# Reviewing a minibinder against a Weissella oryzae epimerase/dehydratase

An arginine stood out at the binding site of this target, an NAD-dependent epimerase/dehydratase family protein from Weissella oryzae, offering both a charge to pair with and a long side chain to lean on. The starting 68-residue minibinder laid its first helix along that arginine's helix and its second strand beside a strand near the target's N-terminus. All structures and outcomes here came from computation, not experiment.

Target: MEEQDIVYANLGPSPMAEMAKAVVKAAEKSNVRRLIWVATIGIYEEEPKAAIPEMRLQGGMMDDPNSYIGDEPLGADIIEASSIISTIIRPNLLTNDGQSDYVINARTDQVEVAEVSRGNVAHFISQLILQPEQYQNDSVAITNL

Starting binder: ELDELLVEALAEELRDRDVPVATLELGGIDVPVAGPPEDLDRTRRSVLARARRDGDRRRFRWRWWWRR

Folding the sequences together gives this model.
Amino acid sequence: MEEQDIVYANLGPSPMAEMAKAVVKAAEKSNVRRLIWVATIGIYEEEPKAAIPEMRLQGGMMDDPNSYIGDEPLGADIIEASSIISTIIRPNLLTNDGQSDYVINARTDQVEVAEVSRGNVAHFISQLILQPEQYQNDSVAITNL
Amino acid sequence: ELDELLVEALAEELRDRDVPVATLELGGIDVPVAGPPEDLDRTRRSVLARARRDGDRRRFRWRWWWRR
Repeated sequence: MEEQDIVYANLGPSPMAEMAKAVVKAAEKSNVRRLIWVATIGIYEEEPKAAIPEMRLQGGMMDDPNSYIGDEPLGADIIEASSIISTIIRPNLLTNDGQSDYVINARTDQVEVAEVSRGNVAHFISQLILQPEQYQNDSVAITNL
Repeated sequence: ELDELLVEALAEELRDRDVPVATLELGGIDVPVAGPPEDLDRTRRSVLARARRDGDRRRFRWRWWWRR
């Protein structure tokens, strides 16, 4: 019996914790062993404090799992705690533009709030699907150059 | 829930590179699945076999995004 890396990408917003639970359960039932999970910048408070967007202040508190700010980290935590090999992708502020140059930042990097085109995110995801050994059990931010 | 504009951008990238993509419908959620053709065929067969064994075919459906 041959083992296979099967790539799944989740490309949407809220509610992230509930979706993450459902996706993990589905992947386990379907013999899907590789997961690409689209979260968002800021789930580790990796941006400079002065740049924390007003949306965070209006969207709730980090300790409230029913707020947008509290839900995104919970979703990512659920994916990372699962037995499925995952890559968490944290796009910066999305724009509807094509592919250009972009930068990838590690989990522990400080990342300035900026834009990333959907073309760049799509390109990175496509590359990861074709080379799924990269960024296993890792979390990366994507920002336009 | 899927960001439709990002999904469209990804679909263009994968189609241009001849990478097959399907939607796996499981328990009320739609899960996009992509990868090398032989891997994806193996997953499809596994999903369909589990649906037959469980008697719950409506909960496990496979829909290709395009034909090759």

Each round made substitutions in the working design, the best binder up to that point.

## Round 1: glutamine in place of Leu5, asparagine in place of Leu10

In the binder's first helix, Leu5 lay against target Asn96 and Arg118, and Leu10 against target Ala122, Ile125 and Ser126. The variant was level by the score and was not kept. Gln5 hydrogen-bonded to target Asn96, and Asn10 to target Tyr8, Ser126 and the Ala122 backbone, perhaps offsetting lost hydrophobic contact.

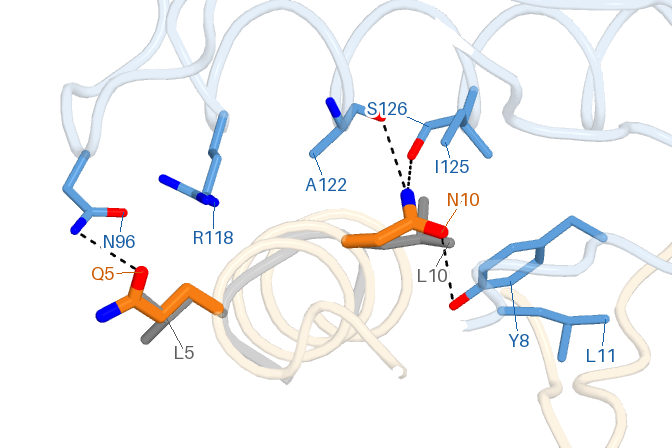
Asn10 and Gln5 (orange) in place of leucines (gray), with target residues (blue) including Tyr8, Asn96 and Ser126. Throughout, dashed lines are the polar contacts of just the one model drawn; some don't hold up in repeat predictions, and the text doesn't count them.

## Round 2: glutamine in place of Ala9, serine in place of Gly35, isoleucine in place of Thr43

Ala9 grazed target Arg118 and Ala122, loop residue Gly35 grazed target Ile129, and second-helix Thr43 rested on target Ile6. By the score, the result was far inferior. No reliable binding arrangement emerged, leaving the cause unresolved.

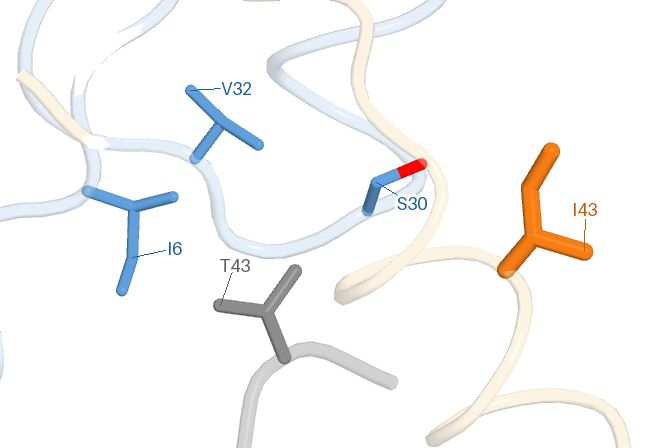
Isoleucine in place of Thr43, overlaid on the earlier pose, near target Ile6, Ser30 and Val32.

## Round 3: arginine in place of Glu1, phenylalanine in place of Leu5, threonine in place of Leu10

Terminal Glu1 brushed the target's Gly12–Ser14 loop, while the leucines met target Asn96 and the Arg118 helix. This combination proved far inferior by the score and could not be placed confidently. Threonine's branched side chain may have weakened the helix, but it was not tested alone.

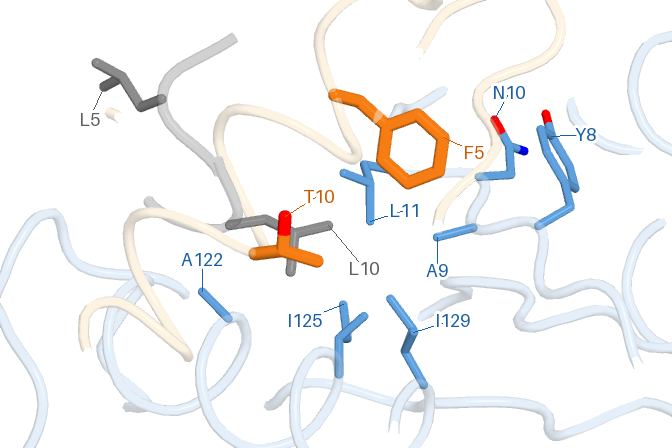
Phe5 and Thr10 in place of leucines, overlaid on the earlier pose, near target Tyr8, Leu11 and Ile125.

## Round 4: phenylalanine in place of both Leu10 and Val31

Leu10 faced the target helix around Ile125, and second-strand Val31 touched target Tyr8. The pair was far inferior by the score. The modelled complex was uncertain; possibly the rings needed more room than the site offered.

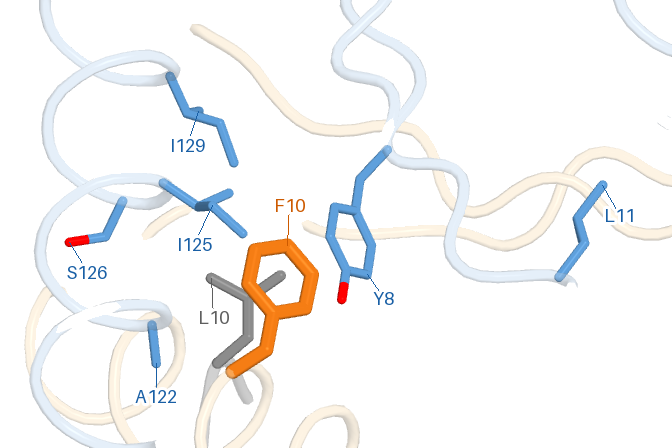
Phenylalanine in place of Leu10, near target Tyr8, Ile125 and Ile129.

## Round 5: valine in place of Glu13, alanine in place of Arg42, glycine in place of Thr43

First-helix Glu13 contacted target Ala122 and His123. In the second helix, Arg42 skimmed target Gln4 and Thr43 met target Ile6. A design far inferior by the score resulted, with no dependable placement. Valine and glycine both favor helices less than the residues they replaced, so the fold may have suffered.

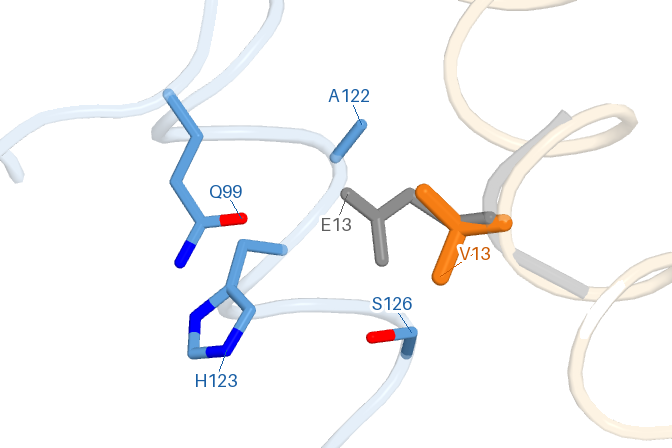
Valine in place of Glu13, near target Ala122, His123 and Ser126.

## Round 6: isoleucine in place of Leu5, methionine in place of Arg17, asparagine in place of Leu24

Leu5 touched target Asn96 and Arg118, and first-helix Arg17 hydrogen-bonded to target Gln127 and leaned on Leu130. The binder's first-strand Leu24 hardly reached target Ser30. The variant came out far inferior by the score, its position uncertain. Making Leu24 polar might have disturbed the binder's own packing.

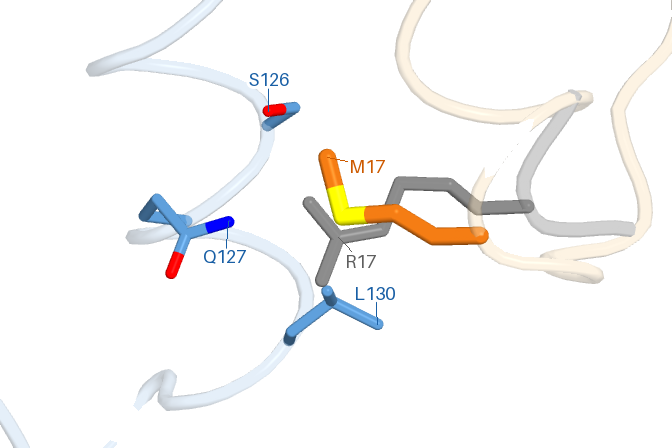
Methionine in place of Arg17, near target Ser126, Gln127 and Leu130.

## Round 7: glycine in place of Ala9, phenylalanine in place of Val47

Ala9 lightly touched target Arg118 and Ala122, and second-helix Val47 sat against target Ser30. By the score, this was inferior. Phe47 kept the same partner, and Gly9 grazed only target Ala122. With contacts so similar, glycine's flexibility within a helix was one plausible cost.

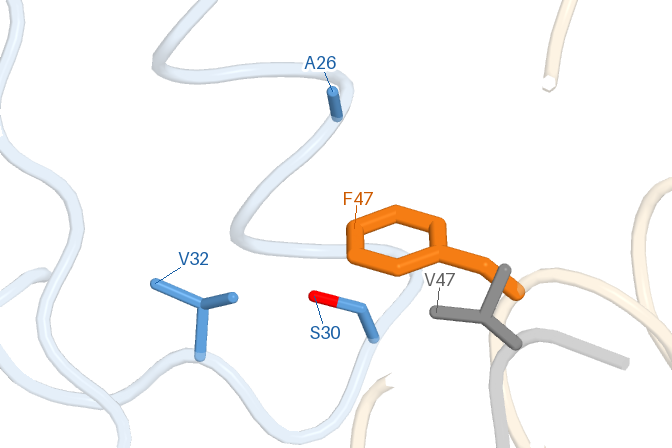
Phenylalanine in place of Val47, near target Ala26, Ser30 and Val32.

## Round 8: methionine in place of both Leu6 and Ala34, serine in place of Arg42

First-helix Leu6 nestled among target Leu11, Arg118, Val121 and Ala122. The binder's Ala34 paired backbones with target Val7 and touched target Ile129, while Arg42 skimmed target Gln4. The outcome was far inferior by the score, without a trustworthy complex. The longer methionines may have fitted these spaces poorly.

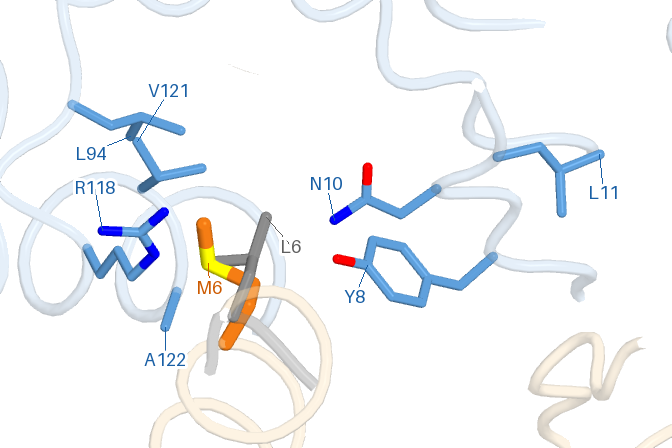
Methionine in place of Leu6, near target Leu11, Arg118 and Val121.

## Round 9: isoleucine in place of Glu1, aspartate in place of Val31, tyrosine in place of Val47

Glu1 brushed the target loop around Pro13, Val31 met target Tyr8, and Val47 met target Ser30. Together the substitutions were far inferior by the score. No convincing placement was found; partly burying aspartate's charge was one possible reason.

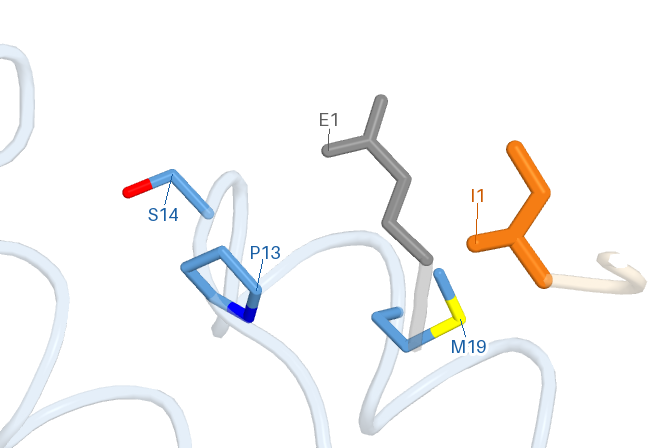
Isoleucine in place of Glu1, overlaid on the earlier pose, near target Pro13, Ser14 and Met19.

## Round 10: isoleucine in place of Ala9, methionine in place of Phe60

Ala9 had only glancing contact with target Arg118 and Ala122, as did loop residue Phe60 with target Lys29. The score was essentially unchanged, so the starting binder remained the working design. Ile9 pressed against both neighbors, while Met60 had no lasting target contact. Binder Glu13 gained a hydrogen bond to target Ser126 as Arg17 lost its bond to target Gln127, so gains and losses may have cancelled.

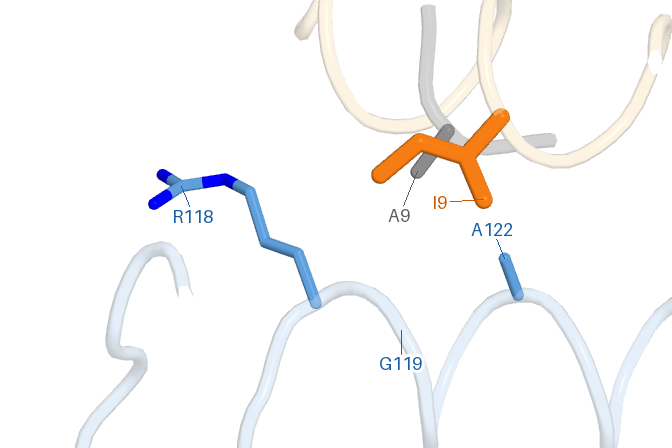
Isoleucine in place of Ala9, near target Arg118, Gly119 and Ala122.

## Round 11: proline in place of Asp30, valine in place of both Pro32 and Asp39

In the second strand, Asp30 grazed target Tyr8 and Pro32 rested on it. Second-helix Asp39 contacted target Gln4 and Ile6. Superior by the score, this variant became the working design.

The new residues touched the target only lightly. Elsewhere, binder Leu10 traded target Ala122 for Ile129, and binder Leu26 reached target Ala27. Leu5 loosened from target Arg118, and Arg17 lost its bond to target Gln127. Valine, unlike proline, has a backbone NH, so Val32 may have suited strand pairing, though its effect was not isolated.

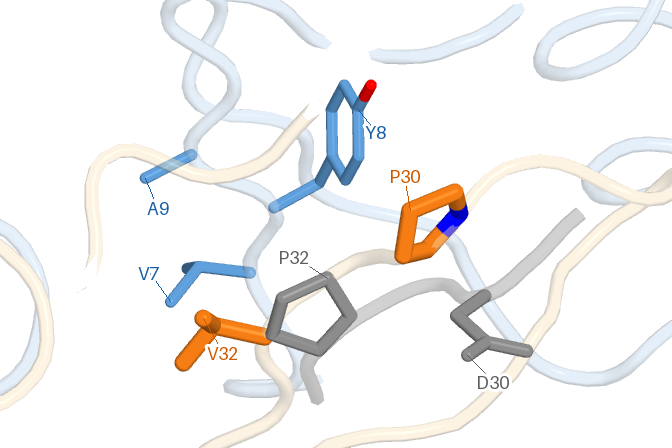
Valine in place of Pro32 and proline in place of Asp30, near target Val7, Tyr8 and Ala9.

## Round 12: lysine in place of Glu1, glutamate in place of Arg42

Glu1 now skimmed target Asn10 through Gly12, and Arg42 skimmed target Asn31. The charge reversals left the score about level and were dropped. Lys1 remained peripheral, while Glu42 hydrogen-bonded to target Asn31. Binder Arg50 came near the like-charged target Lys29, possibly countering that gain.

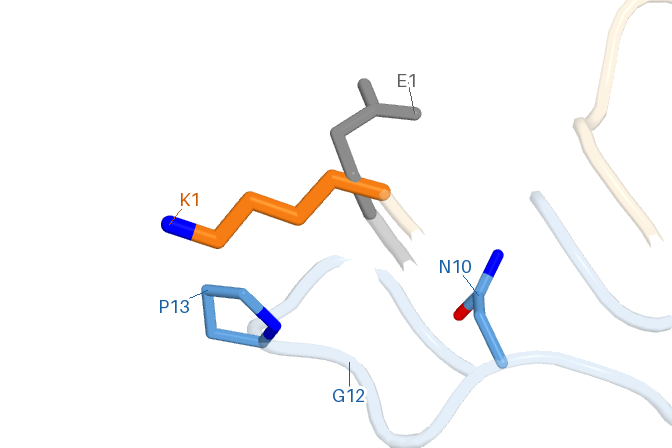
Lysine in place of Glu1, near target Asn10, Gly12 and Pro13.

## Round 13: tyrosine in place of Leu5, isoleucine in place of Val31

Leu5 by now only brushed target Asn96 and Arg118, while Val31 still lay on target Tyr8. The pair was superior by the score and was carried forward.

Tyr5 settled against target Asn96 and Arg118, and Ile31 against target Ile6. Binder Glu1 and Asp3 gained backbone hydrogen bonds to target Leu11 and Ala9 respectively, though some strand packing elsewhere was lost. The larger side chains may have supported a shifted fit with more backbone pairing.

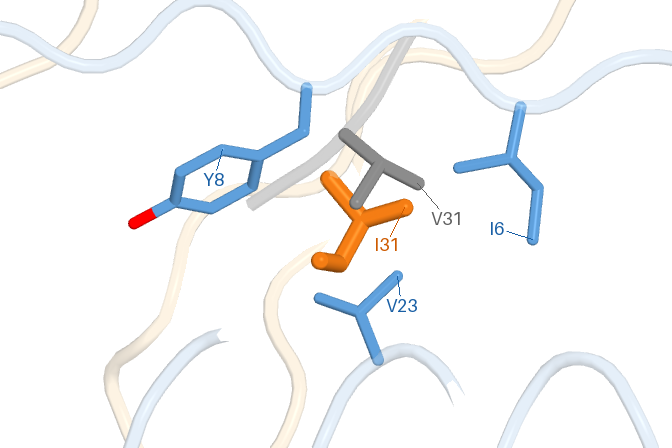
Isoleucine in place of Val31, near target Ile6, Tyr8 and Val23.

## Round 14: tyrosine in place of Leu14, valine in place of Ile31

First-helix Leu14 sat among target Ser126, Ile129 and Leu130, and binder Ile31 touched target Ile6. By the score the variant was far inferior, and its placement was unreliable. Since earlier designs accommodated Val31, crowding by Tyr14 seemed the likelier cause.

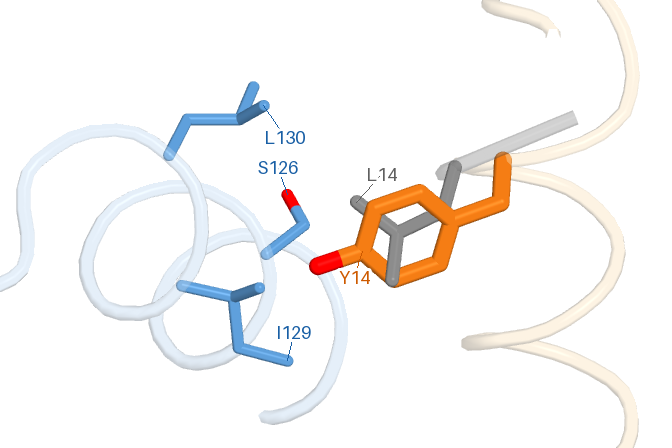
Tyrosine in place of Leu14, near target Ser126, Ile129 and Leu130.

## Round 15: glycine in place of Asp18, serine in place of Ala34, lysine in place of Glu38

Loop residue Asp18 had no consistent target partner, Ala34 now paired backbones with target Asp5, and second-helix Glu38 lay near target Glu2. The result was superior by the score and became the working design.

Ser34 kept the backbone bond, and neither Gly18 nor Lys38 held a target contact. Binder Ile29 gained packing against target Tyr8, and Pro30 against target Asn10. Relief of repulsion between the glutamates was a plausible contributor, inseparable from the other substitutions.

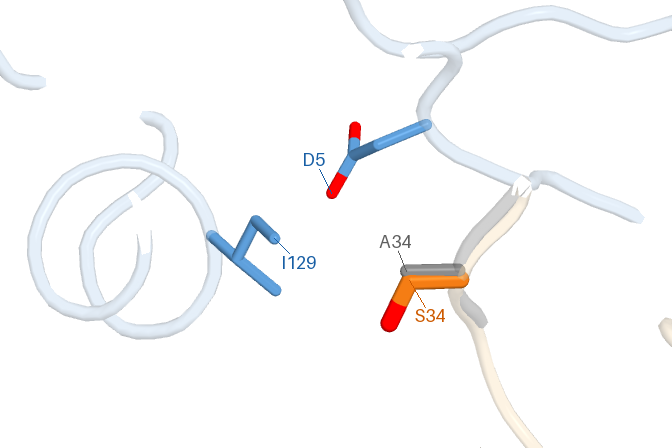
Serine in place of Ala34, near target Asp5 and Ile129.

## Round 16: lysine in place of Asp3, methionine in place of Leu6, glutamate in place of Arg17

Loop residue Asp3 formed a salt bridge with target Arg118, paired backbones with target Ala9 and touched target Leu11. Leu6 met target Arg118, Val121 and Ala122, while Arg17 leaned on target Leu130. This variant was far inferior by the score and was discarded. It gave no credible complex. Lys3 probably turned attraction to the target's arginine into repulsion, although Met6 had also featured in round 8's decline.

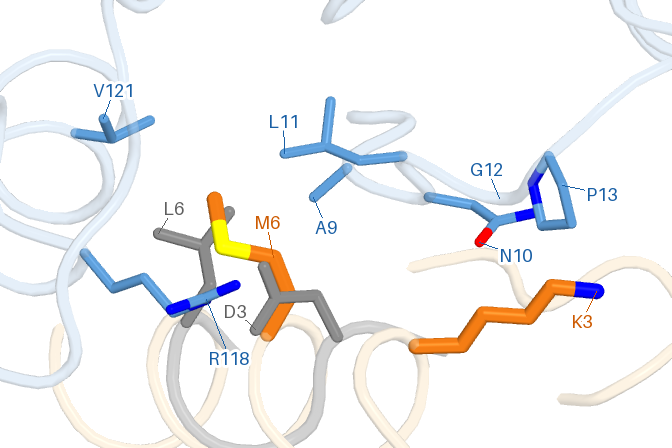
Lysine in place of Asp3 and methionine in place of Leu6, near target Leu11, Arg118 and Val121.

## The final design

The best design came from round 15 and retained the substitutions of rounds 11 and 13. It was far superior to the start by the score, with a confidently predicted interface.

Final binder: ELDEYLVEALAEELRDRGVPVATLELGGIPIVVSGPPKVLDRTRRSVLARARRDGDRRRFRWRWWWRR

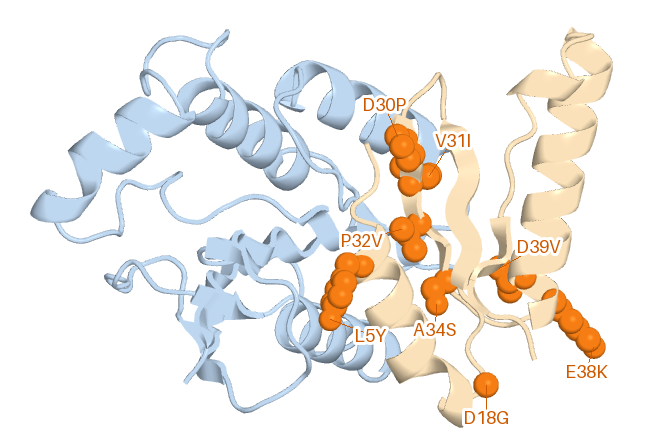
The final complex, with the target pale blue, the binder pale orange and side chains differing from the start as orange spheres.

## What this target wants

Around target Arg118, the predictions favored an acidic binder Asp3 for the salt bridge and an aromatic Tyr5 for packing. Binder leucines 6, 10 and 14 covered the target helix from Arg118 to Leu130, although a hydrogen-bonding asparagine at position 10 was tolerated alongside Gln5.

Along target Asp5 to Leu11, they favored backbone pairing through binder positions 1, 3, 32 and 34, supported by nonpolar Ile29, Pro30, Ile31 and Val32. The preferred designs also shed acidic residues at binder positions 38 and 39, near the target's acidic N-terminus.

The predictions argued against aromatics at binder positions 10 and 14, methionine at 6, lysine at 3, aspartate or phenylalanine at 31, and glycine within the helices. Because substitutions always came in groups, each of these preferences remained an inference.